Designing an antibody against a Bacteroidota HTH domain-containing protein

A lone cysteine sits in a loop between two helices of the target, an HTH domain-containing protein from Bacteroidota. The loop and its flanking helices, which carry several lysines and arginines, form the core of the site for an antibody Fv. All structures and binding outcomes here are computed predictions, and none was measured in an experiment.

Target: MSNNSISKLDYLNQLIRTKATGSPERLAKKMAVCKRSVFSYLDILRELGAKIAYDQYKKTYYYEEAGTFNFKFQKES

Starting antibody: VH: EVQLVESGPGLVQPSQSLSITCTVSGFSHTDYDTHWVRQSPGKGLEWLGVIWSSGDSLYNAAFISRLSITKDNSKSQVFFKMNSLQPNDTAVYYCDRDDGEDYVLDYWGQGTLVTVSA VL: DVLMTQSPLSLPVSLGDQASISCRSSQTLYIINGGNYLEWYLQKPGQSPKLLIYKGSNRFYGVPDRFSGSGSGTDFTLKISRVEAEDLGVYYCFQNLDAPETFGGGTKLEIK

Numbering is sequential along each chain. Antibody residues are marked heavy or light, and the rest belong to the target. Each step mutates the working design, the best one so far.

1. Consider T to V at light position 28 with I to L at light position 31, both in CDR-L1. The threonine has no steady target contact, and the isoleucine rests on target S40 and Y41. Does the pair raise, lower or preserve predicted binding? Result: It raises it, and both mutations are kept. Valine reaches target S2, while leucine retains the isoleucine's partners. Added packing may explain the gain, but neither mutation can be credited alone.

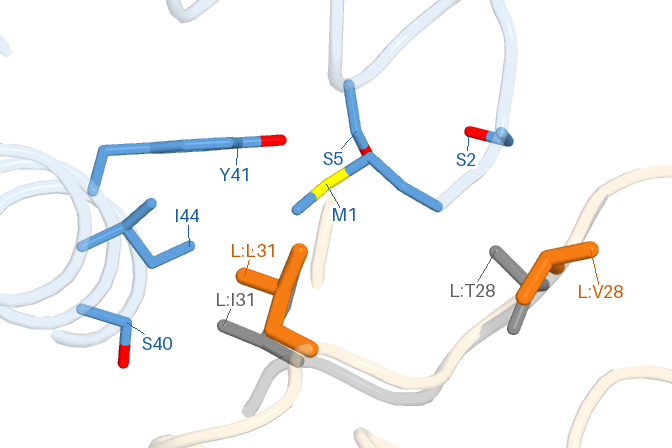
Light T to V at 28 and I to L at 31 near target S2, S40 and Y41, with old side chains gray, new ones orange and target residues blue. Throughout, dashed lines are the polar contacts of just the one model drawn; the text follows the consensus of the predictions, so the two can differ.

2. Light L97, in CDR-L3, hydrogen bonds through its backbone to target C34 and S37. Is L to F at this position predicted to strengthen or weaken binding? Result: It is predicted to weaken it, so leucine stays. Both backbone bonds survive, leaving the loss unexplained by the contacts.

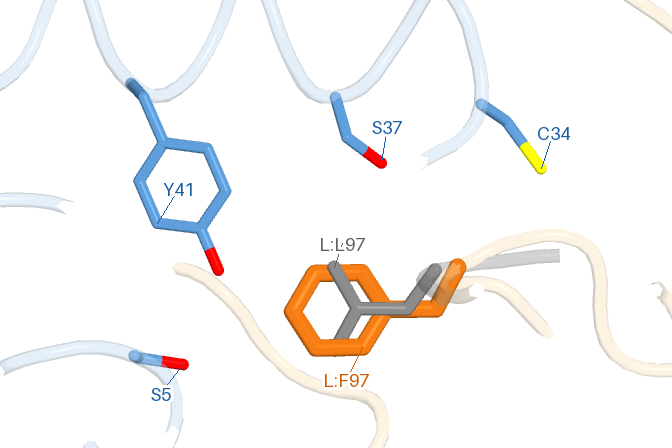
Light L to F at position 97, near target C34, S37 and Y41.

3. The backbone of light G34, in CDR-L1, hydrogen bonds to target R36. True or false: with G to R here, predicted binding falls below that of the working design? Result: True, by a wide margin, and glycine stays. The variant cannot be placed reliably on the target. Arginine probably brings unwelcome bulk and positive charge next to R36, and the loop may need glycine's flexibility.

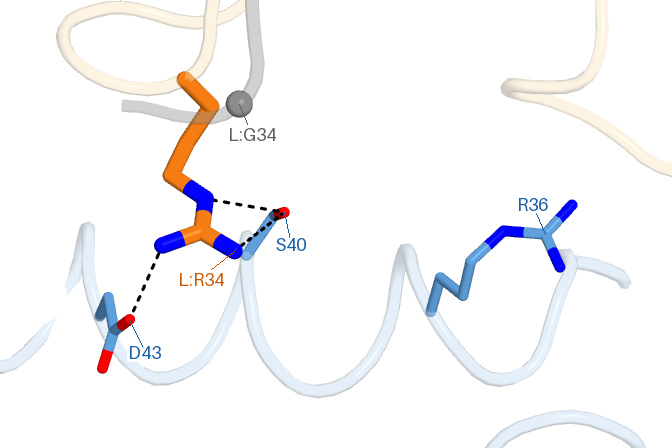
Light G to R at position 34, near target R36, S40 and D43.

4. Light L31 lies against target S40 and Y41. What is the expected outcome of L to Q at this position? Result: Probably much diminished binding, so leucine stays. No dependable pose emerges. A polar amide likely suits the surface of Y41 less well than the hydrocarbon of leucine or isoleucine.

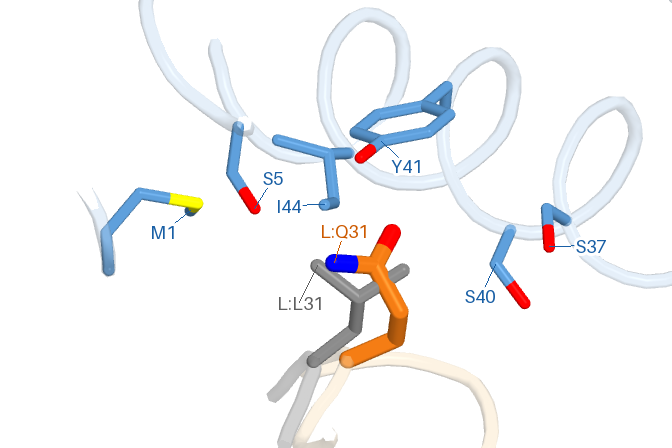
Light L to Q at position 31, overlaid on the earlier pose near target S40 and Y41.

5. Light Y37, in CDR-L1, covers target R36 and S37 and hydrogen bonds to S40. Is Y to E here bad news for binding? Result: Yes, predicted binding suffers badly, and the mutation is dropped. The complex has no convincing arrangement. Although glutamate could in principle pair with R36, its charge apparently cannot replace the broad packing surface of a ring.

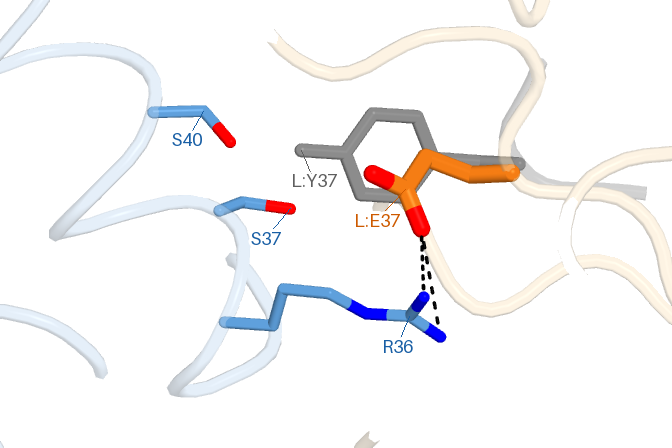
Light Y to E at position 37, near target R36, S37 and S40.

6. Heavy W52, in CDR-H2, presses against target E25, A28 and K29, while light N36, in CDR-L1, grazes R36. How does W to N at heavy position 52, with N to T at light position 36, compare with the working design? Result: Its predicted affinity falls far short, and neither mutation is kept. The pose is uncertain. Losing the large indole is a plausible cause, though the two effects cannot be separated.

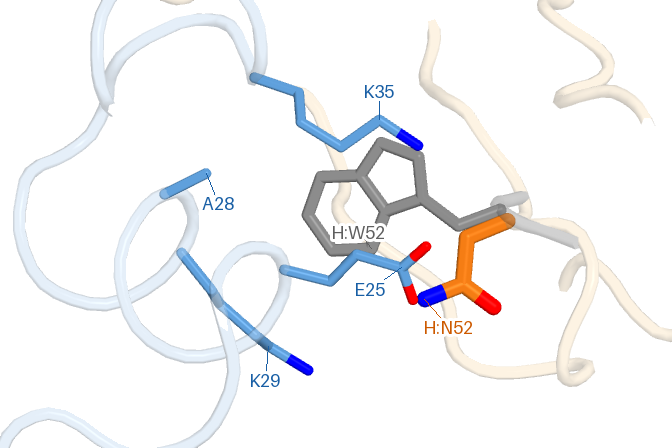
Heavy W to N at position 52, overlaid on the earlier pose near target E25, A28 and K29.

7. Consider W to K at heavy position 52 alone, replacing the ring that meets target E25, A28 and K29. Does it raise, lower or preserve predicted binding? Result: It lowers it sharply, so tryptophan stays. No reliable pose is found. Lysine might complement E25, but it lacks a flat face and would sit near target lysines, both likely drawbacks.

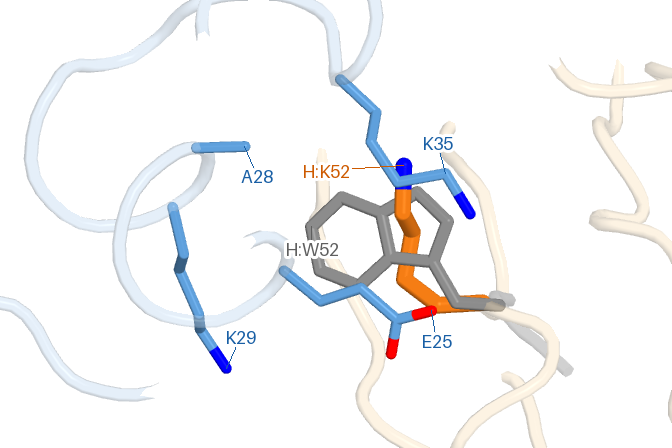
Heavy W to K at position 52, overlaid on the earlier pose near target E25, K29 and K35.

8. Heavy S54, in CDR-H2, hydrogen bonds to target E25. Is S to N at this position predicted to strengthen or weaken binding? Result: It is predicted to strengthen it, and asparagine joins the working design. It lies against E25, and heavy W52 gains contact with target K35. Heavy D33 is no longer close to the like-charged E25, although heavy D56 loses its salt bridge to K29. The benefit may come from this wider resettling.

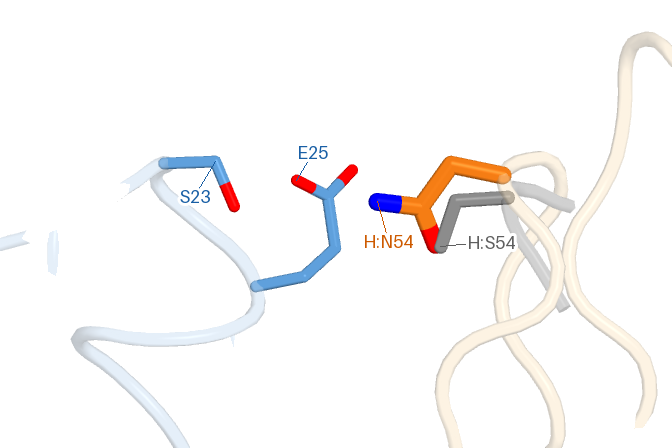
Heavy S to N at position 54, near target S23 and E25.

9. In CDR-L3, backbone hydrogen bonds join light L97 to target C34 and S37, and light A99 to target A32. True or false: with L to F at position 97 and A to F at position 99, predicted binding drops? Result: True, it drops steeply, and both are discarded. The variant has no trustworthy placement. Two large rings may obstruct the close approach that backbone pairing needs. The first was unfavorable alone in step 2, and the second seems to add to the damage.

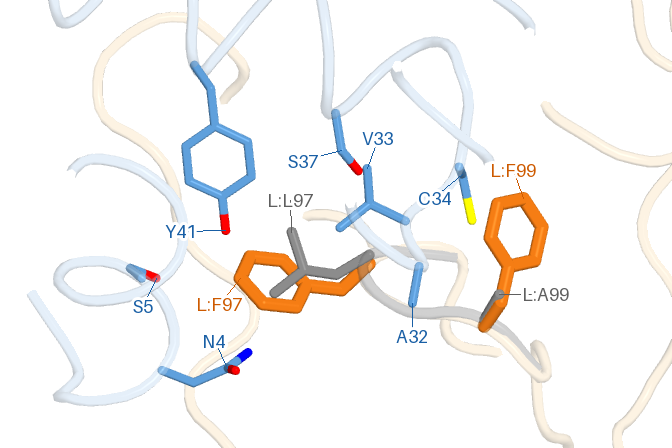
Light L to F at 97 and A to F at 99, overlaid on the earlier pose near target A32, C34 and S37.

10. Heavy W52 now contacts target E25, A28 and K35, and light N96, in CDR-L3, brushes C34, R36 and S37. What is expected from W to Y at heavy position 52 with N to D at light position 96? Result: Probably much weaker binding, so neither is kept. The antibody adopts a different pose. Tyrosine meets target P24, E25 and F39 and hydrogen bonds to E25, while aspartate makes a backbone hydrogen bond with K29. These contacts apparently fail to compensate for the original fit.

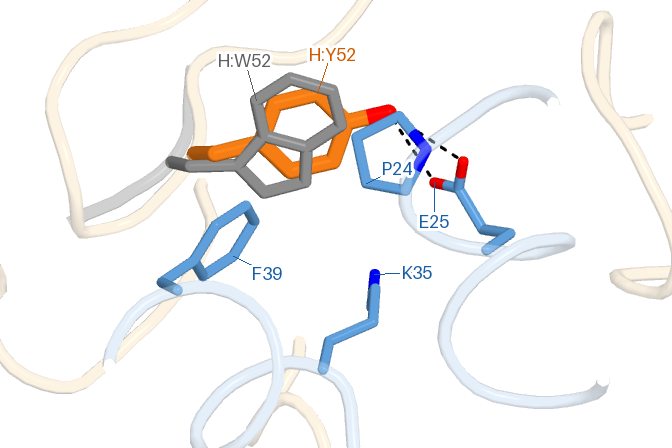
Heavy W to Y at position 52, with the earlier antibody overlaid on the variant's pose near target P24, E25 and F39.

11. Light Y37 rests its ring on target R36 and S37 and hydrogen bonds to S40. Is Y to F here bad news for binding? Result: No, predicted binding rises, and phenylalanine is carried forward. The ring contacts persist without the hydrogen bond, and light A99 gains contact with target V33. The hydroxyl may not have repaid the cost of removing it from water.

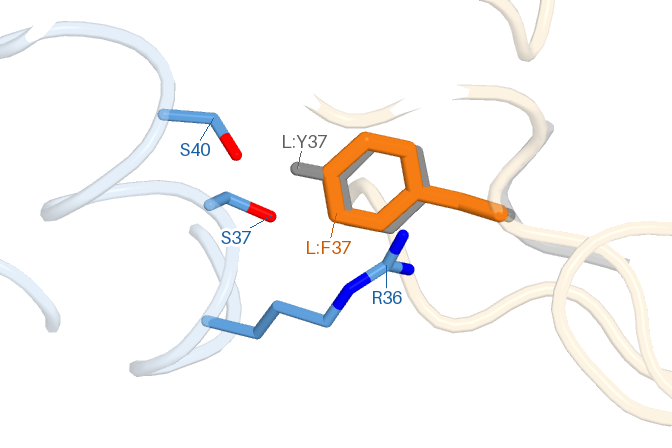
Light Y to F at position 37, near target R36, S37 and S40.

12. Heavy W52 spans target E25, A28, K29 and K35. How does W to Y at this position, on its own, compare with the working design? Result: Its modelled affinity falls far short, and tryptophan stays. The pose cannot be assigned with confidence. Aromatic character alone seems insufficient, suggesting that the indole's size and shape matter.

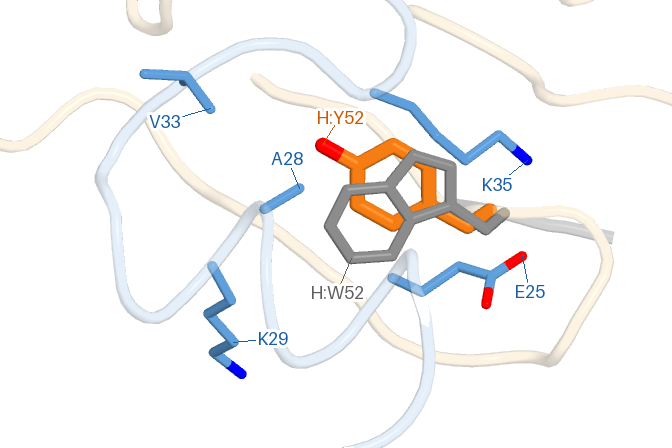
Heavy W to Y at position 52, overlaid on the earlier pose near target E25, A28, K29 and K35.

13. Consider L to N at heavy position 58, in CDR-H2, where leucine leans on target K29. Does it raise, lower or preserve predicted binding? Result: It raises it, and the mutation is kept. Asparagine still touches K29, and elsewhere light N33 gains a hydrogen bond to target E47. A polar amide may be a better neighbor for the charged lysine.

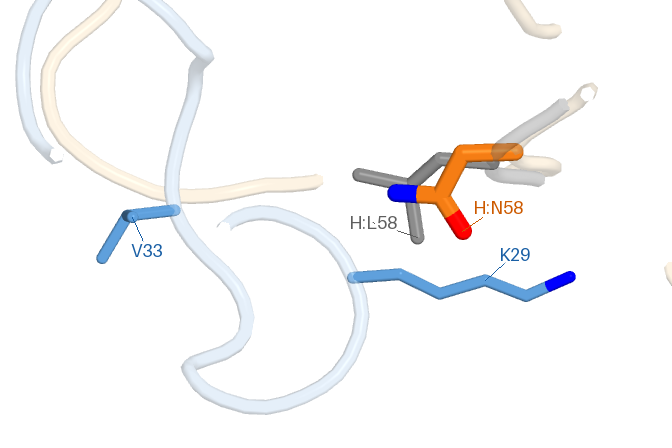
Heavy L to N at position 58, near target K29 and V33.

14. Light L31 now touches target Y41, and light F37 covers R36 and S37. Are L to I at position 31 and F to Y at position 37 together predicted to strengthen or weaken binding? Result: They are predicted to weaken it, and neither is kept. Both residues regain contact with target S40, and light N36 adds a backbone hydrogen bond with R36, but light Q27 loses its bond to N4. The outcome agrees with step 11, although isoleucine's share is unknown.

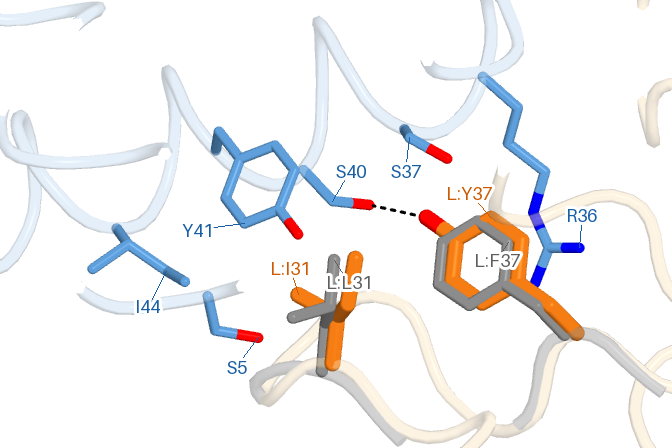
Light L to I at 31 and F to Y at 37, near target R36, S37, S40 and Y41.

15. Light F37 sits against target R36 and S37. True or false: with F to H here, the antibody is predicted to bind less well? Result: True, so phenylalanine stays. Histidine touches the same residues, but its smaller, more polar ring probably packs less effectively.

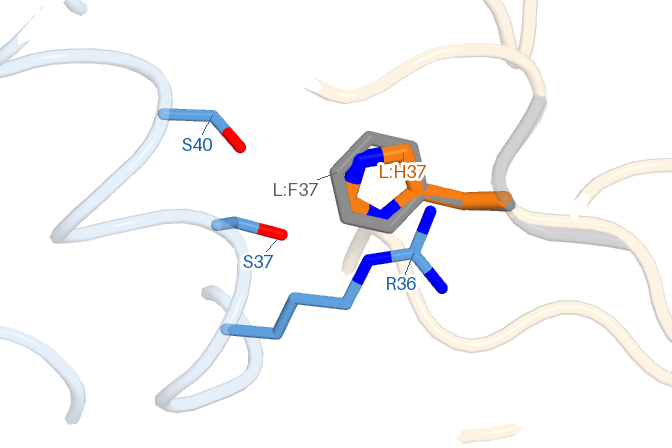
Light F to H at position 37, near target R36, S37 and S40.

16. Light E101, in CDR-L3, lies against target C34. What is the expected outcome of E to Q at this position? Result: Probably unchanged binding, and the working design keeps glutamate. Glutamine makes the same contact, suggesting that the charge contributes little.

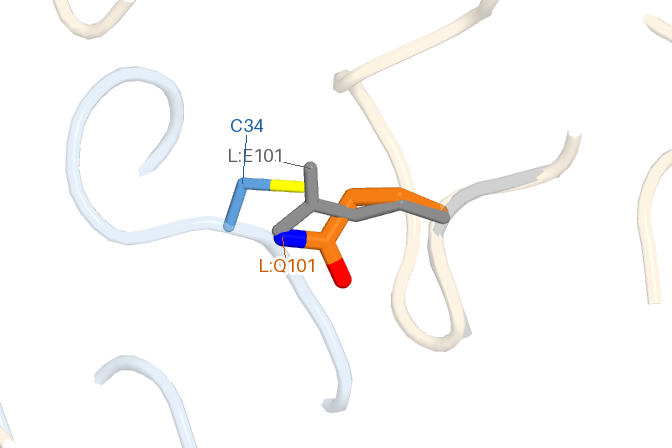
Light E to Q at position 101, beside target C34.

17. Light N96 only skims target C34, R36 and S37. Is N to D here, on its own, bad news for binding? Result: Yes, predicted binding suffers, and asparagine stays. Aspartate forms a salt bridge with R36 and a backbone hydrogen bond with S37, and light L31 reaches I44. However, light G34 loses its backbone bond to R36. The new charge may draw the arginine out of a better arrangement.

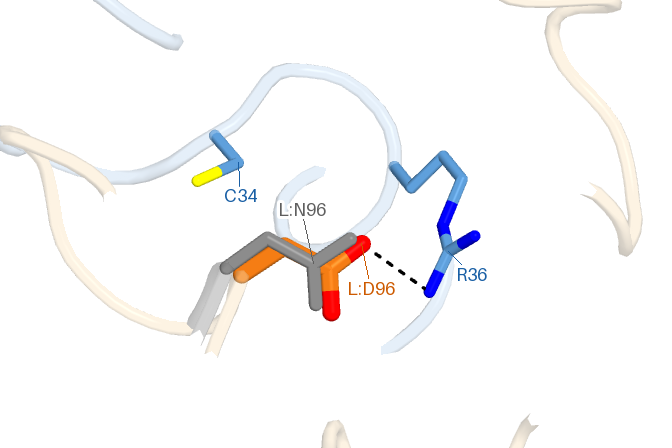
Light N to D at position 96, near target C34 and R36.

18. Heavy N54 now both touches and hydrogen bonds to target E25, while light F37 covers R36 and S37. How does N to S at heavy position 54, with F to Y at light position 37, compare with the working design? Result: It falls short in predicted affinity, and both are dropped. Tyrosine recovers its bond to target S40, but serine hardly reaches E25, and heavy Y103, in CDR-H3, loses contact with F39. Steps 8 and 11 suggest that both reversions contribute.

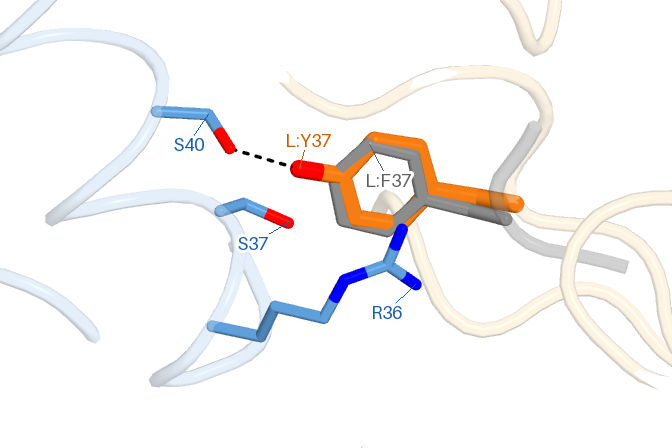
Light F to Y at position 37, near target R36, S37 and S40.

The best design is the one made in step 13, with a confidently modelled interface and far better predicted binding than the start. Its heavy chain carries S to N at position 54 and L to N at position 58. Its light chain carries T to V at position 28, I to L at position 31 and Y to F at position 37.

Final antibody: VH: EVQLVESGPGLVQPSQSLSITCTVSGFSHTDYDTHWVRQSPGKGLEWLGVIWSNGDSNYNAAFISRLSITKDNSKSQVFFKMNSLQPNDTAVYYCDRDDGEDYVLDYWGQGTLVTVSA VL: DVLMTQSPLSLPVSLGDQASISCRSSQVLYLINGGNFLEWYLQKPGQSPKLLIYKGSNRFYGVPDRFSGSGSGTDFTLKISRVEAEDLGVYYCFQNLDAPETFGGGTKLEIK

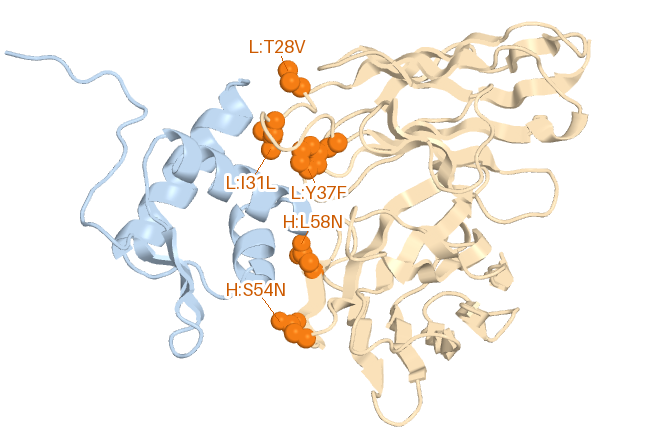
The final complex, with the target pale blue, the antibody pale orange and side chains that differ from the start as orange spheres.

On the target helix bearing E25, A28 and K29, the predictions favor tryptophan at heavy 52, flanked by asparagines at heavy 54 and 58. Along target R36 to Y41, they favor a nonpolar aromatic ring at light 37, an aliphatic side chain at light 31 and glycine at light 34. Valine at light 28 adds contact with target S2, though its separate value is untested. The cysteine loop pairs with the backbone of light 97 and 99, where leucine and alanine fit, and light 101 accepts either an acid or an amide.

The predictions disfavor replacing the tryptophan, putting polar side chains at light 31 or 37, and crowding the backbone pairing with large rings. They also disfavor adding charge beside target R36, whether arginine at light 34 or aspartate at light 96. At this site, an extra hydrogen bond or salt bridge does not by itself mean better predicted binding.